# Antibody Fv mutations against a bacterial topoisomerase C4 zinc finger

This site on the DNA-binding C4 zinc finger of a bacterial topoisomerase is built from loops rich in charged and small residues. A binder must offset the cost of stripping water from them with little hydrophobic surface to bury. All structures and binding effects below are a prediction model's estimates, and none was measured.

Target: MKKKAACSEHADLSPTGITCPECTEGEIVPTRGRFGLMWACSARPKCKFWLKARPTGKHCKHKRNRKTCGALMMEGTKTIPERCSDKECPNHNSHKLKA

Starting Fv: VH: QVQLVQSGSELKKPGASVKVSCKASEYTYIYYGINWVKQAPGQGFEWMGWINTYTDKITYAQGFTGRFVFSLDTSVSTAYLQISSLKAEDTATYYCANQQIGYFGYWGQGTTVTVSS VL: DVVMTQTPPSLPVNPGEPASISCRSSQSLVHTDGKNHLHWYLQKPGQSPQLLIYKASNRFSGVPDRFSGSGSGTDFTLKISWVEAEDVGVYFCSQFMDSRGTFGGGTKLEIK

Structure prediction before any mutation:
Amino acid sequence: MKKKAACSEHADLSPTGITCPECTEGEIVPTRGRFGLMWACSARPKCKFWLKARPTGKHCKHKRNRKTCGALMMEGTKTIPERCSDKECPNHNSHKLKA
Amino acid sequence: QVQLVQSGSELKKPGASVKVSCKASEYTYIYYGINWVKQAPGQGFEWMGWINTYTDKITYAQGFTGRFVFSLDTSVSTAYLQISSLKAEDTATYYCANQQIGYFGYWGQGTTVTVSS
Amino acid sequence: DVVMTQTPPSLPVNPGEPASISCRSSQSLVHTDGKNHLHWYLQKPGQSPQLLIYKASNRFSGVPDRFSGSGSGTDFTLKISWVEAEDVGVYFCSQFMDSRGTFGGGTKLEIK
Repeated sequence: MKKKAACSEHADLSPTGITCPECTEGEIVPTRGRFGLMWACSARPKCKFWLKARPTGKHCKHKRNRKTCGALMMEGTKTIPERCSDKECPNHNSHKLKA
Repeated sequence: QVQLVQSGSELKKPGASVKVSCKASEYTYIYYGINWVKQAPGQGFEWMGWINTYTDKITYAQGFTGRFVFSLDTSVSTAYLQISSLKAEDTATYYCANQQIGYFGYWGQGTTVTVSS
Repeated sequence: DVVMTQTPPSLPVNPGEPASISCRSSQSLVHTDGKNHLHWYLQKPGQSPQLLIYKASNRFSGVPDRFSGSGSGTDFTLKISWVEAEDVGVYFCSQFMDSRGTFGGGTKLEIK
């Protein structure tokens, strides 16, 4: 009988089906970068869009300066919730906001 | 419910300006951007270009780089086409269409701009 | 720019008969995702265009299954397996690659 391994590979590395917001012609896919895994446009290198984490398919609804953010939301980890991919958006570090 | 609603048709004189609006019922219809398309009377379509919502980059088709300005106000989910120094050849129906995976999922109802002296 | 050539320019048919419209592109429409970025639209009389088929063969929401798209590379076909009176209008193919779109010249479908 085969025992379950105590493994931690919860990352879903399949293609996302999510349209690249920069070019709108590619899909966001897992890609090996120089510093490990990234989530990049399938039209790379022509389109250089990438994310640190897998996109969820949701778009950030935060309004700032009379503009809706609209950036892709990224999956969280065990310690970091789902968050906005735009580093300039308050929702990028929402896990650091006080309750 | 109509996803993209354009402003009403306009009668203008040569040399005037016009600003056509394209309001989405929800932000989701403009996630990736808005394209503008010209259809002169009895003619096919000319792609005028598009504005990307995420990058704010505007791409104008050849022939539309001068008197044509696209803009976007995401706080009210509305795109705009401004045409200045109107000429008779600008008489056309102008459509907005949402950008999706390289295709135009939904189209506005069109705005007819008539330029006559 | 990518040139899109449609044939025929006019297509008279009887109700209940099949119809077929061809679109040729001056360049391959296979994108880096391995898919064909060729799309089909219908403009019914007095209306704005509506999407029928995206990425060569995928029916858009609400489009009847009597519409089908096929082809690859530079040659594409839209088929209507059974023409109904509501299908009259002008059919356009299009592409959008490298941030720039183009349209075919259109095919006017008419009832005989």

Binder residues are marked VH or VL, and unmarked residues belong to the target. Numbering is sequential along each chain. Each trial was built on and compared with the incumbent, the best design up to that point.

## Trial 1: VH Thr55 to Asn, VL Thr32 to His

Predicted affinity was lower. VH Asn55 only grazed Glu22, against which threonine had packed, and VL His32 traded contact with Ala43 for Lys46. Either shift could have been responsible.

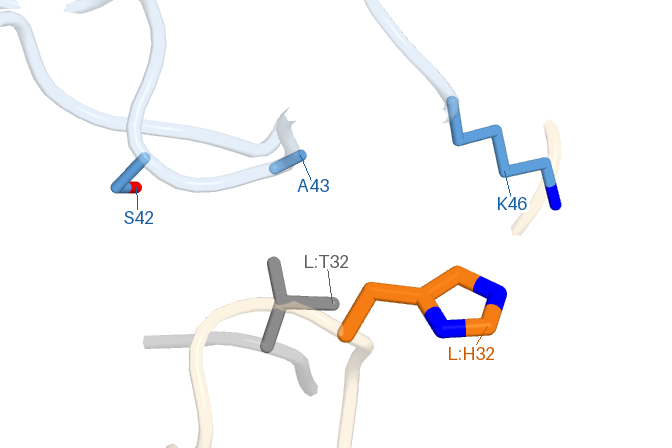
VL Thr32 to His beside Ser42, Ala43 and Lys46, with the old side chain gray, the new one orange and target residues blue. In every panel, a dashed line is a polar contact in that particular model; the discussion ignores those that don't recur across predictions.

## Trial 2: VH Tyr27 to Phe, Tyr32 to Lys, Tyr54 to Glu

The modelled interface deteriorated sharply, and the Fv could not be placed reliably. VH Tyr27 had lain against Thr68 and Gly70, VH Tyr32 against Thr19, Pro21, Thr24 and His59, and VH Tyr54 against Pro21, Phe49 and Ala71. Charges probably suited the surface around Pro21 poorly.

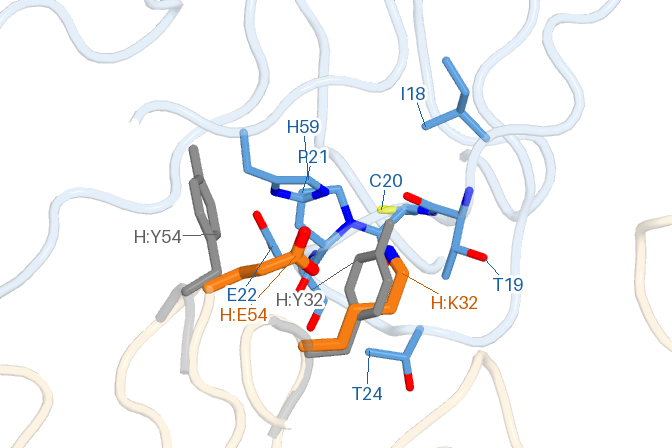
VH Tyr32 to Lys and Tyr54 to Glu, overlaid on the earlier pose near Pro21 and His59.

## Trial 3: VH Tyr32 to Ser, Gly102 to Phe, VL Asp98 to Asn

These mutations were computed to be highly unfavorable, leaving no dependable pose. VH Gly102 had formed a backbone hydrogen bond with Thr24, an approach that a ring might obstruct. The VH Tyr32 ring and the charge pairing VL Asp98 with Lys46 were also removed.

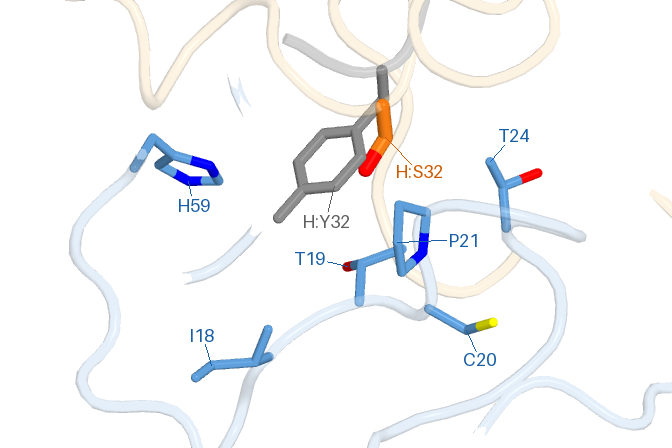
VH Tyr32 to Ser with Thr19, Pro21, Thr24 and His59.

## Trial 4: VH Tyr32 to Leu, Asp56 to Ser, VL Phe96 to Leu

Predicted affinity was essentially unchanged. VH Leu32 made no persistent contact, VH Ser56 gave up the Lys67 salt bridge, and VL Leu96 scarcely reached Glu25. New packing by VH Tyr27, Thr28 and Tyr31 may have compensated.

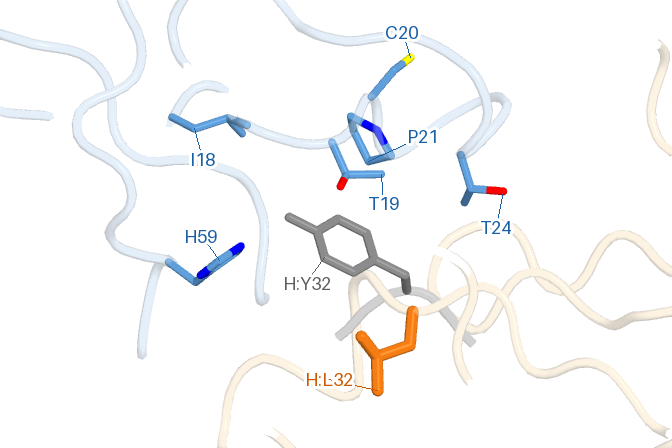
VH Tyr32 to Leu near Thr19, Pro21 and His59.

## Trial 5: VH Tyr32 to Ser, Ile101 to Val

Predicted affinity was much higher, and this variant became the incumbent. VH Ser32 retained only the contact with Thr19, while VH Val101 touched Gly26 as well as Thr19. VH Tyr31 gained a hydrogen bond to the Thr19 backbone, so the smaller residues may have let the loops settle differently. Serine at VH 32 evidently could not alone explain trial 3.

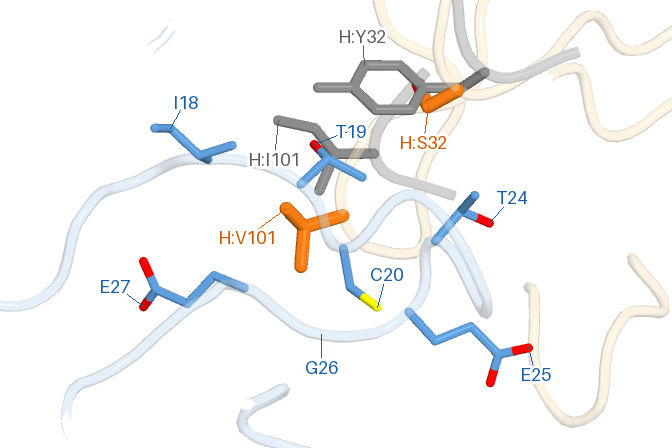
VH Tyr32 to Ser and Ile101 to Val around Thr19 and Gly26.

## Trial 6: VL Phe96 to Met, Ser99 to Asp

This pair was expected to hurt considerably. VL Met96 lost most of the ring's packing on Glu25. VL Asp99 kept the backbone hydrogen bond to Glu25 but brought another negative charge close to it, probably adding repulsion to that from VL Asp98.

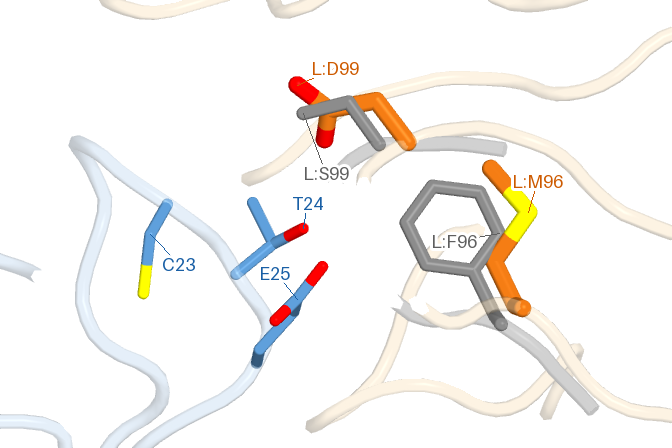
VL Phe96 to Met and Ser99 to Asp beside Glu25.

## Trial 7: VH Ser32 to Tyr, Val101 to Leu, VL Thr32 to Phe

The modelled interface improved, and all three mutations were carried forward. The restored VH Tyr32 regained Pro21 and its hydrogen bond to His59. VH Leu101 packed against Thr19 and Glu27, with its backbone hydrogen-bonded to Thr19. VL Phe32 exchanged threonine's hydrogen bond to the Ala43 backbone for broad contact with Ala43, Pro45 and Lys46, whose aliphatic carbons plausibly suited a ring.

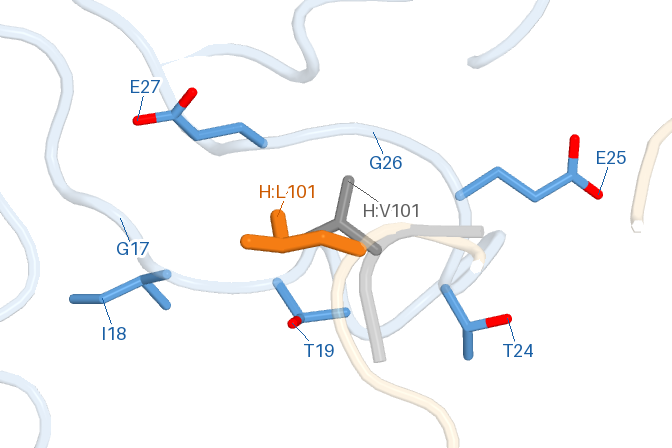
VH Val101 to Leu with Thr19, Gly26 and Glu27.

## Trial 8: VH Tyr31 to Phe, Leu101 to Asn

The combination was computed to be unfavorable. VH Phe31 kept His59 but lost Gly70. VH Asn101 formed a backbone hydrogen bond with Thr24 but left Thr19 and Glu27, suggesting that a short amide replaced leucine's nonpolar packing poorly.

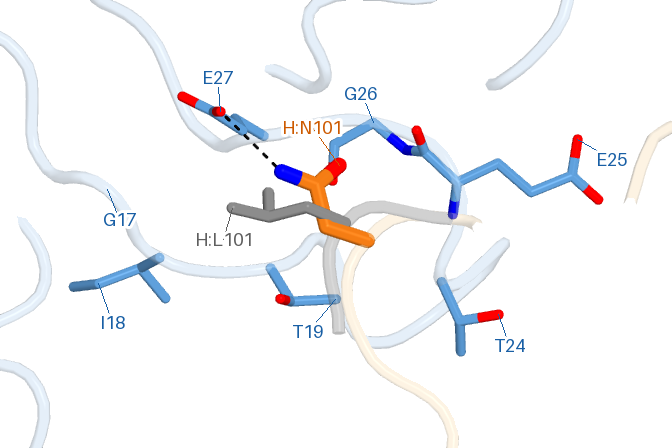
VH Leu101 to Asn near Thr19, Thr24 and Glu27.

## Trial 9: VH Tyr27 to Phe, Tyr54 to Lys, Gly102 to Met

Predicted affinity was far lower, with no credible binding geometry. VH Tyr27 had no stable contact to lose in this incumbent. Likelier causes were a charge replacing VH Tyr54 against Pro21 and Ala71, or added bulk where VH Gly102 met Thr24.

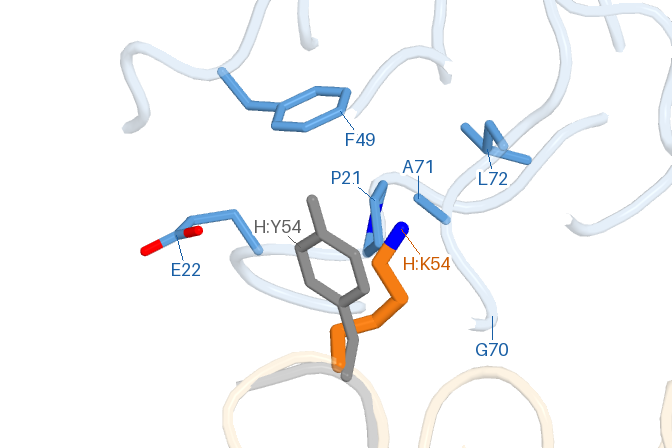
VH Tyr54 to Lys, overlaid on the earlier pose near Pro21 and Ala71.

## Trial 10: VH Asn52 to Leu, VL Phe32 to Gly

A large deterioration of the modelled interface followed. VH Leu52 lay against Glu22 and Thr24 but could not reproduce asparagine's hydrogen bonds to the Pro21 and Glu22 backbone. VL Gly32 only skimmed the loop that phenylalanine had covered.

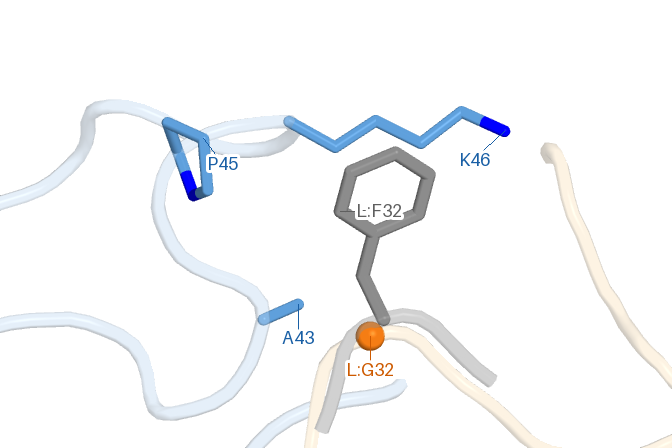
VL Phe32 to Gly opposite Ala43, Pro45 and Lys46.

## Trial 11: VL Phe96 to Tyr, Met97 to Glu

These mutations were expected to hurt. VL Tyr96 still packed against Glu25, and VL Glu97, replacing a barely engaged methionine, formed a salt bridge with Lys46. However, VL His31 lost its hydrogen bond and packing with Glu25, and VL Phe32 lost Lys46. The new ion pair apparently did not repay those losses.

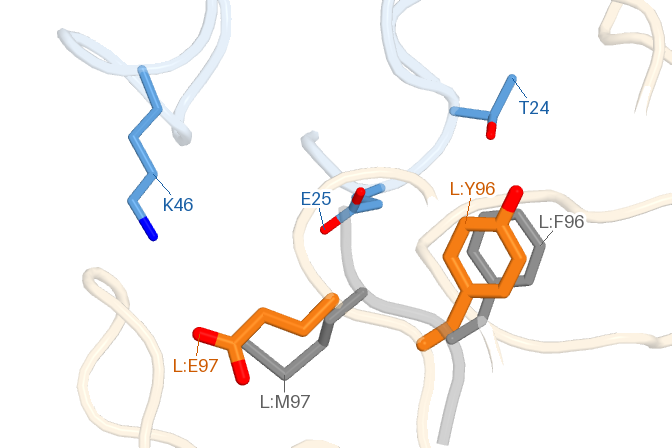
VL Phe96 to Tyr and Met97 to Glu with Glu25 and Lys46.

## Trial 12: VH Gly33 to Ile, VL Phe32 to Leu

The computed effect was strongly unfavorable, and the pose became uncertain. VH Gly33 had sat just within reach of Thr24, where a branched side chain may not have fitted. The ring covering Ala43, Pro45 and Lys46 was removed at the same time.

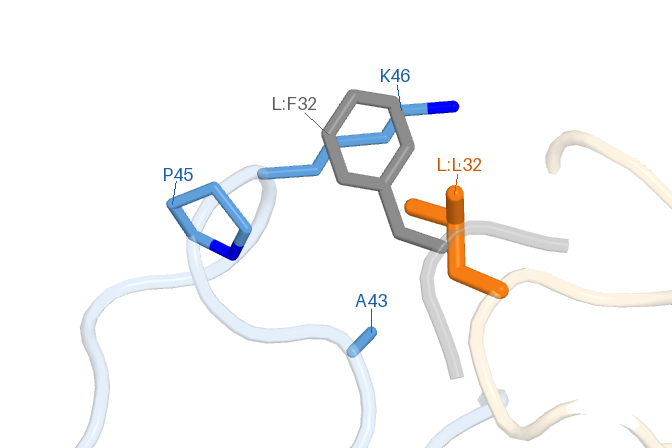
VL Phe32 to Leu near Ala43, Pro45 and Lys46.

## Trial 13: VH Gly33 to Asn, VL Phe32 to Val

Predicted affinity fell. VH Asn33 packed against Thr24, while VH Gln99 stopped doing so. VL Val32 held only Ala43, presumably being too short to span Pro45 and Lys46 as well.

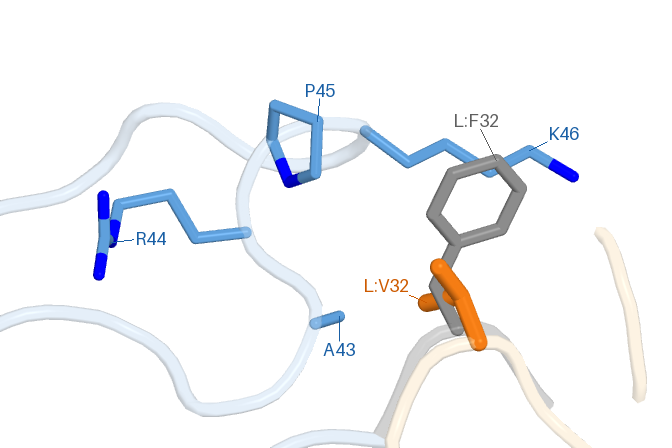
VL Phe32 to Val beside Ala43, Arg44, Pro45 and Lys46.

## Trial 14: VH Tyr32 to Asn, Gly102 to Ser

The modelled interface deteriorated severely, and no trustworthy pose emerged. VH Tyr32 had engaged Thr19, Pro21 and His59, but its replacement had been tolerated in trials 4 and 5. Suspicion therefore fell more on VH Ser102, since even a small side chain might disturb the backbone bond to Thr24.

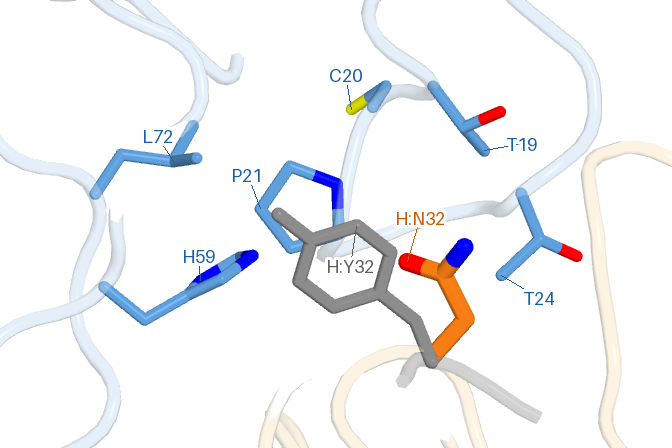
VH Tyr32 to Asn with Thr19, Pro21 and His59.

## Trial 15: VH Tyr27 to Leu, VL Ser99 to His

The pair was expected to help and gave a new incumbent. VH Leu27 packed against Lys61, where tyrosine had made no lasting contact. VL His99 kept the backbone bond to Glu25 and added packing on Cys23. Hydrogen bonds also appeared from VH Tyr32 to the Leu72 backbone and from VH Tyr54 to Asp86, so part of the gain may have been indirect.

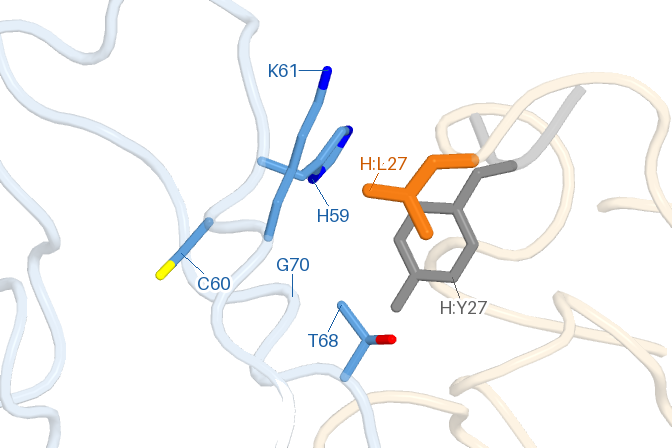
VH Tyr27 to Leu near His59, Lys61 and Thr68.

## Trial 16: VH Leu101 to Gln, VL Phe32 to Ser

Predicted affinity dropped steeply. VH Gln101 touched Thr19 and Glu25 and hydrogen-bonded to the Gly26 backbone, but lost Glu27 and leucine's backbone bonds to Thr19 and Thr24. VL Ser32 kept only Ala43 of the stretch running to Lys46. Both positions seemed to prefer nonpolar bulk.

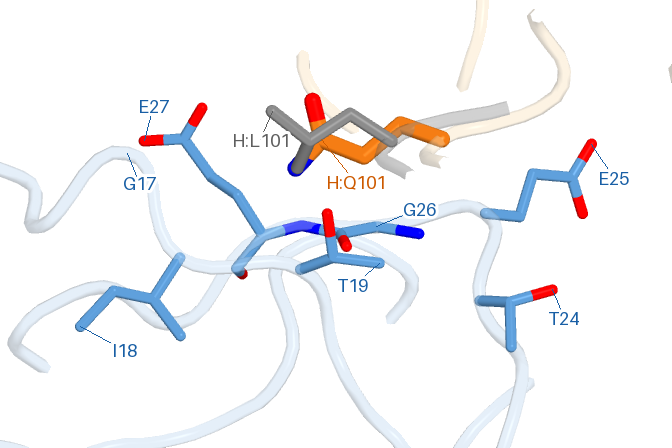
VH Leu101 to Gln with Thr19, Glu25, Gly26 and Glu27.

## Trial 17: VH Trp50 to Asn, Tyr54 to Leu, VL Met97 to Asn

This set was computed to be very unfavorable. VH Asn50 lost tryptophan's packing on Thr24. VH Leu54 still met Pro21, but the hydrogen bonds to Asp86 and Lys67 disappeared. VL Asn97 remained as marginal to Glu25 as methionine, pointing to the lost aromatics as the likelier cause.

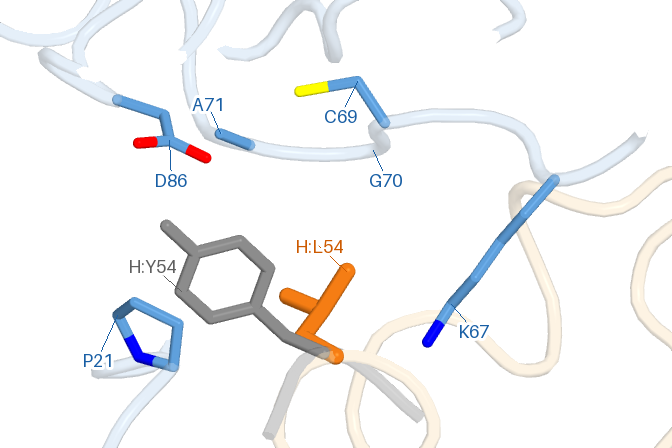
VH Tyr54 to Leu near Pro21, Lys67, Ala71 and Asp86.

## What the target wants from a binder

The best design came from trial 15, with a confidently modelled interface and much higher predicted affinity than the start. Its net mutations were VH Tyr27 to Leu, VH Ile101 to Leu, VL Thr32 to Phe and VL Ser99 to His.

Final Fv: VH: QVQLVQSGSELKKPGASVKVSCKASELTYIYYGINWVKQAPGQGFEWMGWINTYTDKITYAQGFTGRFVFSLDTSVSTAYLQISSLKAEDTATYYCANQQLGYFGYWGQGTTVTVSS VL: DVVMTQTPPSLPVNPGEPASISCRSSQSLVHFDGKNHLHWYLQKPGQSPQLLIYKASNRFSGVPDRFSGSGSGTDFTLKISWVEAEDVGVYFCSQFMDHRGTFGGGTKLEIK

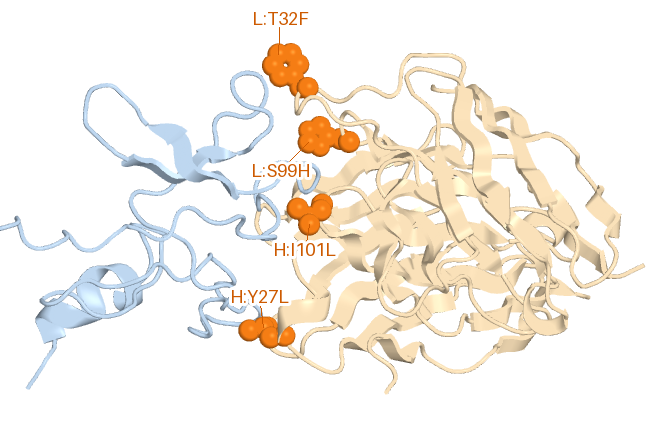
The final complex, with the target pale blue, the binder pale orange and side chains differing from the start as orange spheres.

Because mutations were always tested in groups, preferences at single positions remain inferences. The predictions favored broad packing against the loops: VL Phe32 across Ala43 to Lys46, VH Tyr54 on Pro21 with a hydrogen bond to Asp86, and VH Trp50 on Thr24. They also favored an aliphatic residue at VH 101 against Thr19, and VH Leu27 on Lys61 together with VL His99 on Cys23. VH Tyr32 was well connected around Pro21 and His59, although serine served in one background.

Polar anchors in the favored design included VH Asn52 on the Pro21 and Glu22 backbone, VL His31 on Glu25, and salt bridges from VL Asp98 to Lys46 and VH Asp56 to Lys67. Glycine was preferred at VH 33 and especially VH 102, close to Thr24, where every variant with a replacement lost a reliable pose.

The predictions argued against further acidic residues near Glu25, charges at VH 54, amides at VH 101, and smaller substitutes for the phenylalanine at VL 32.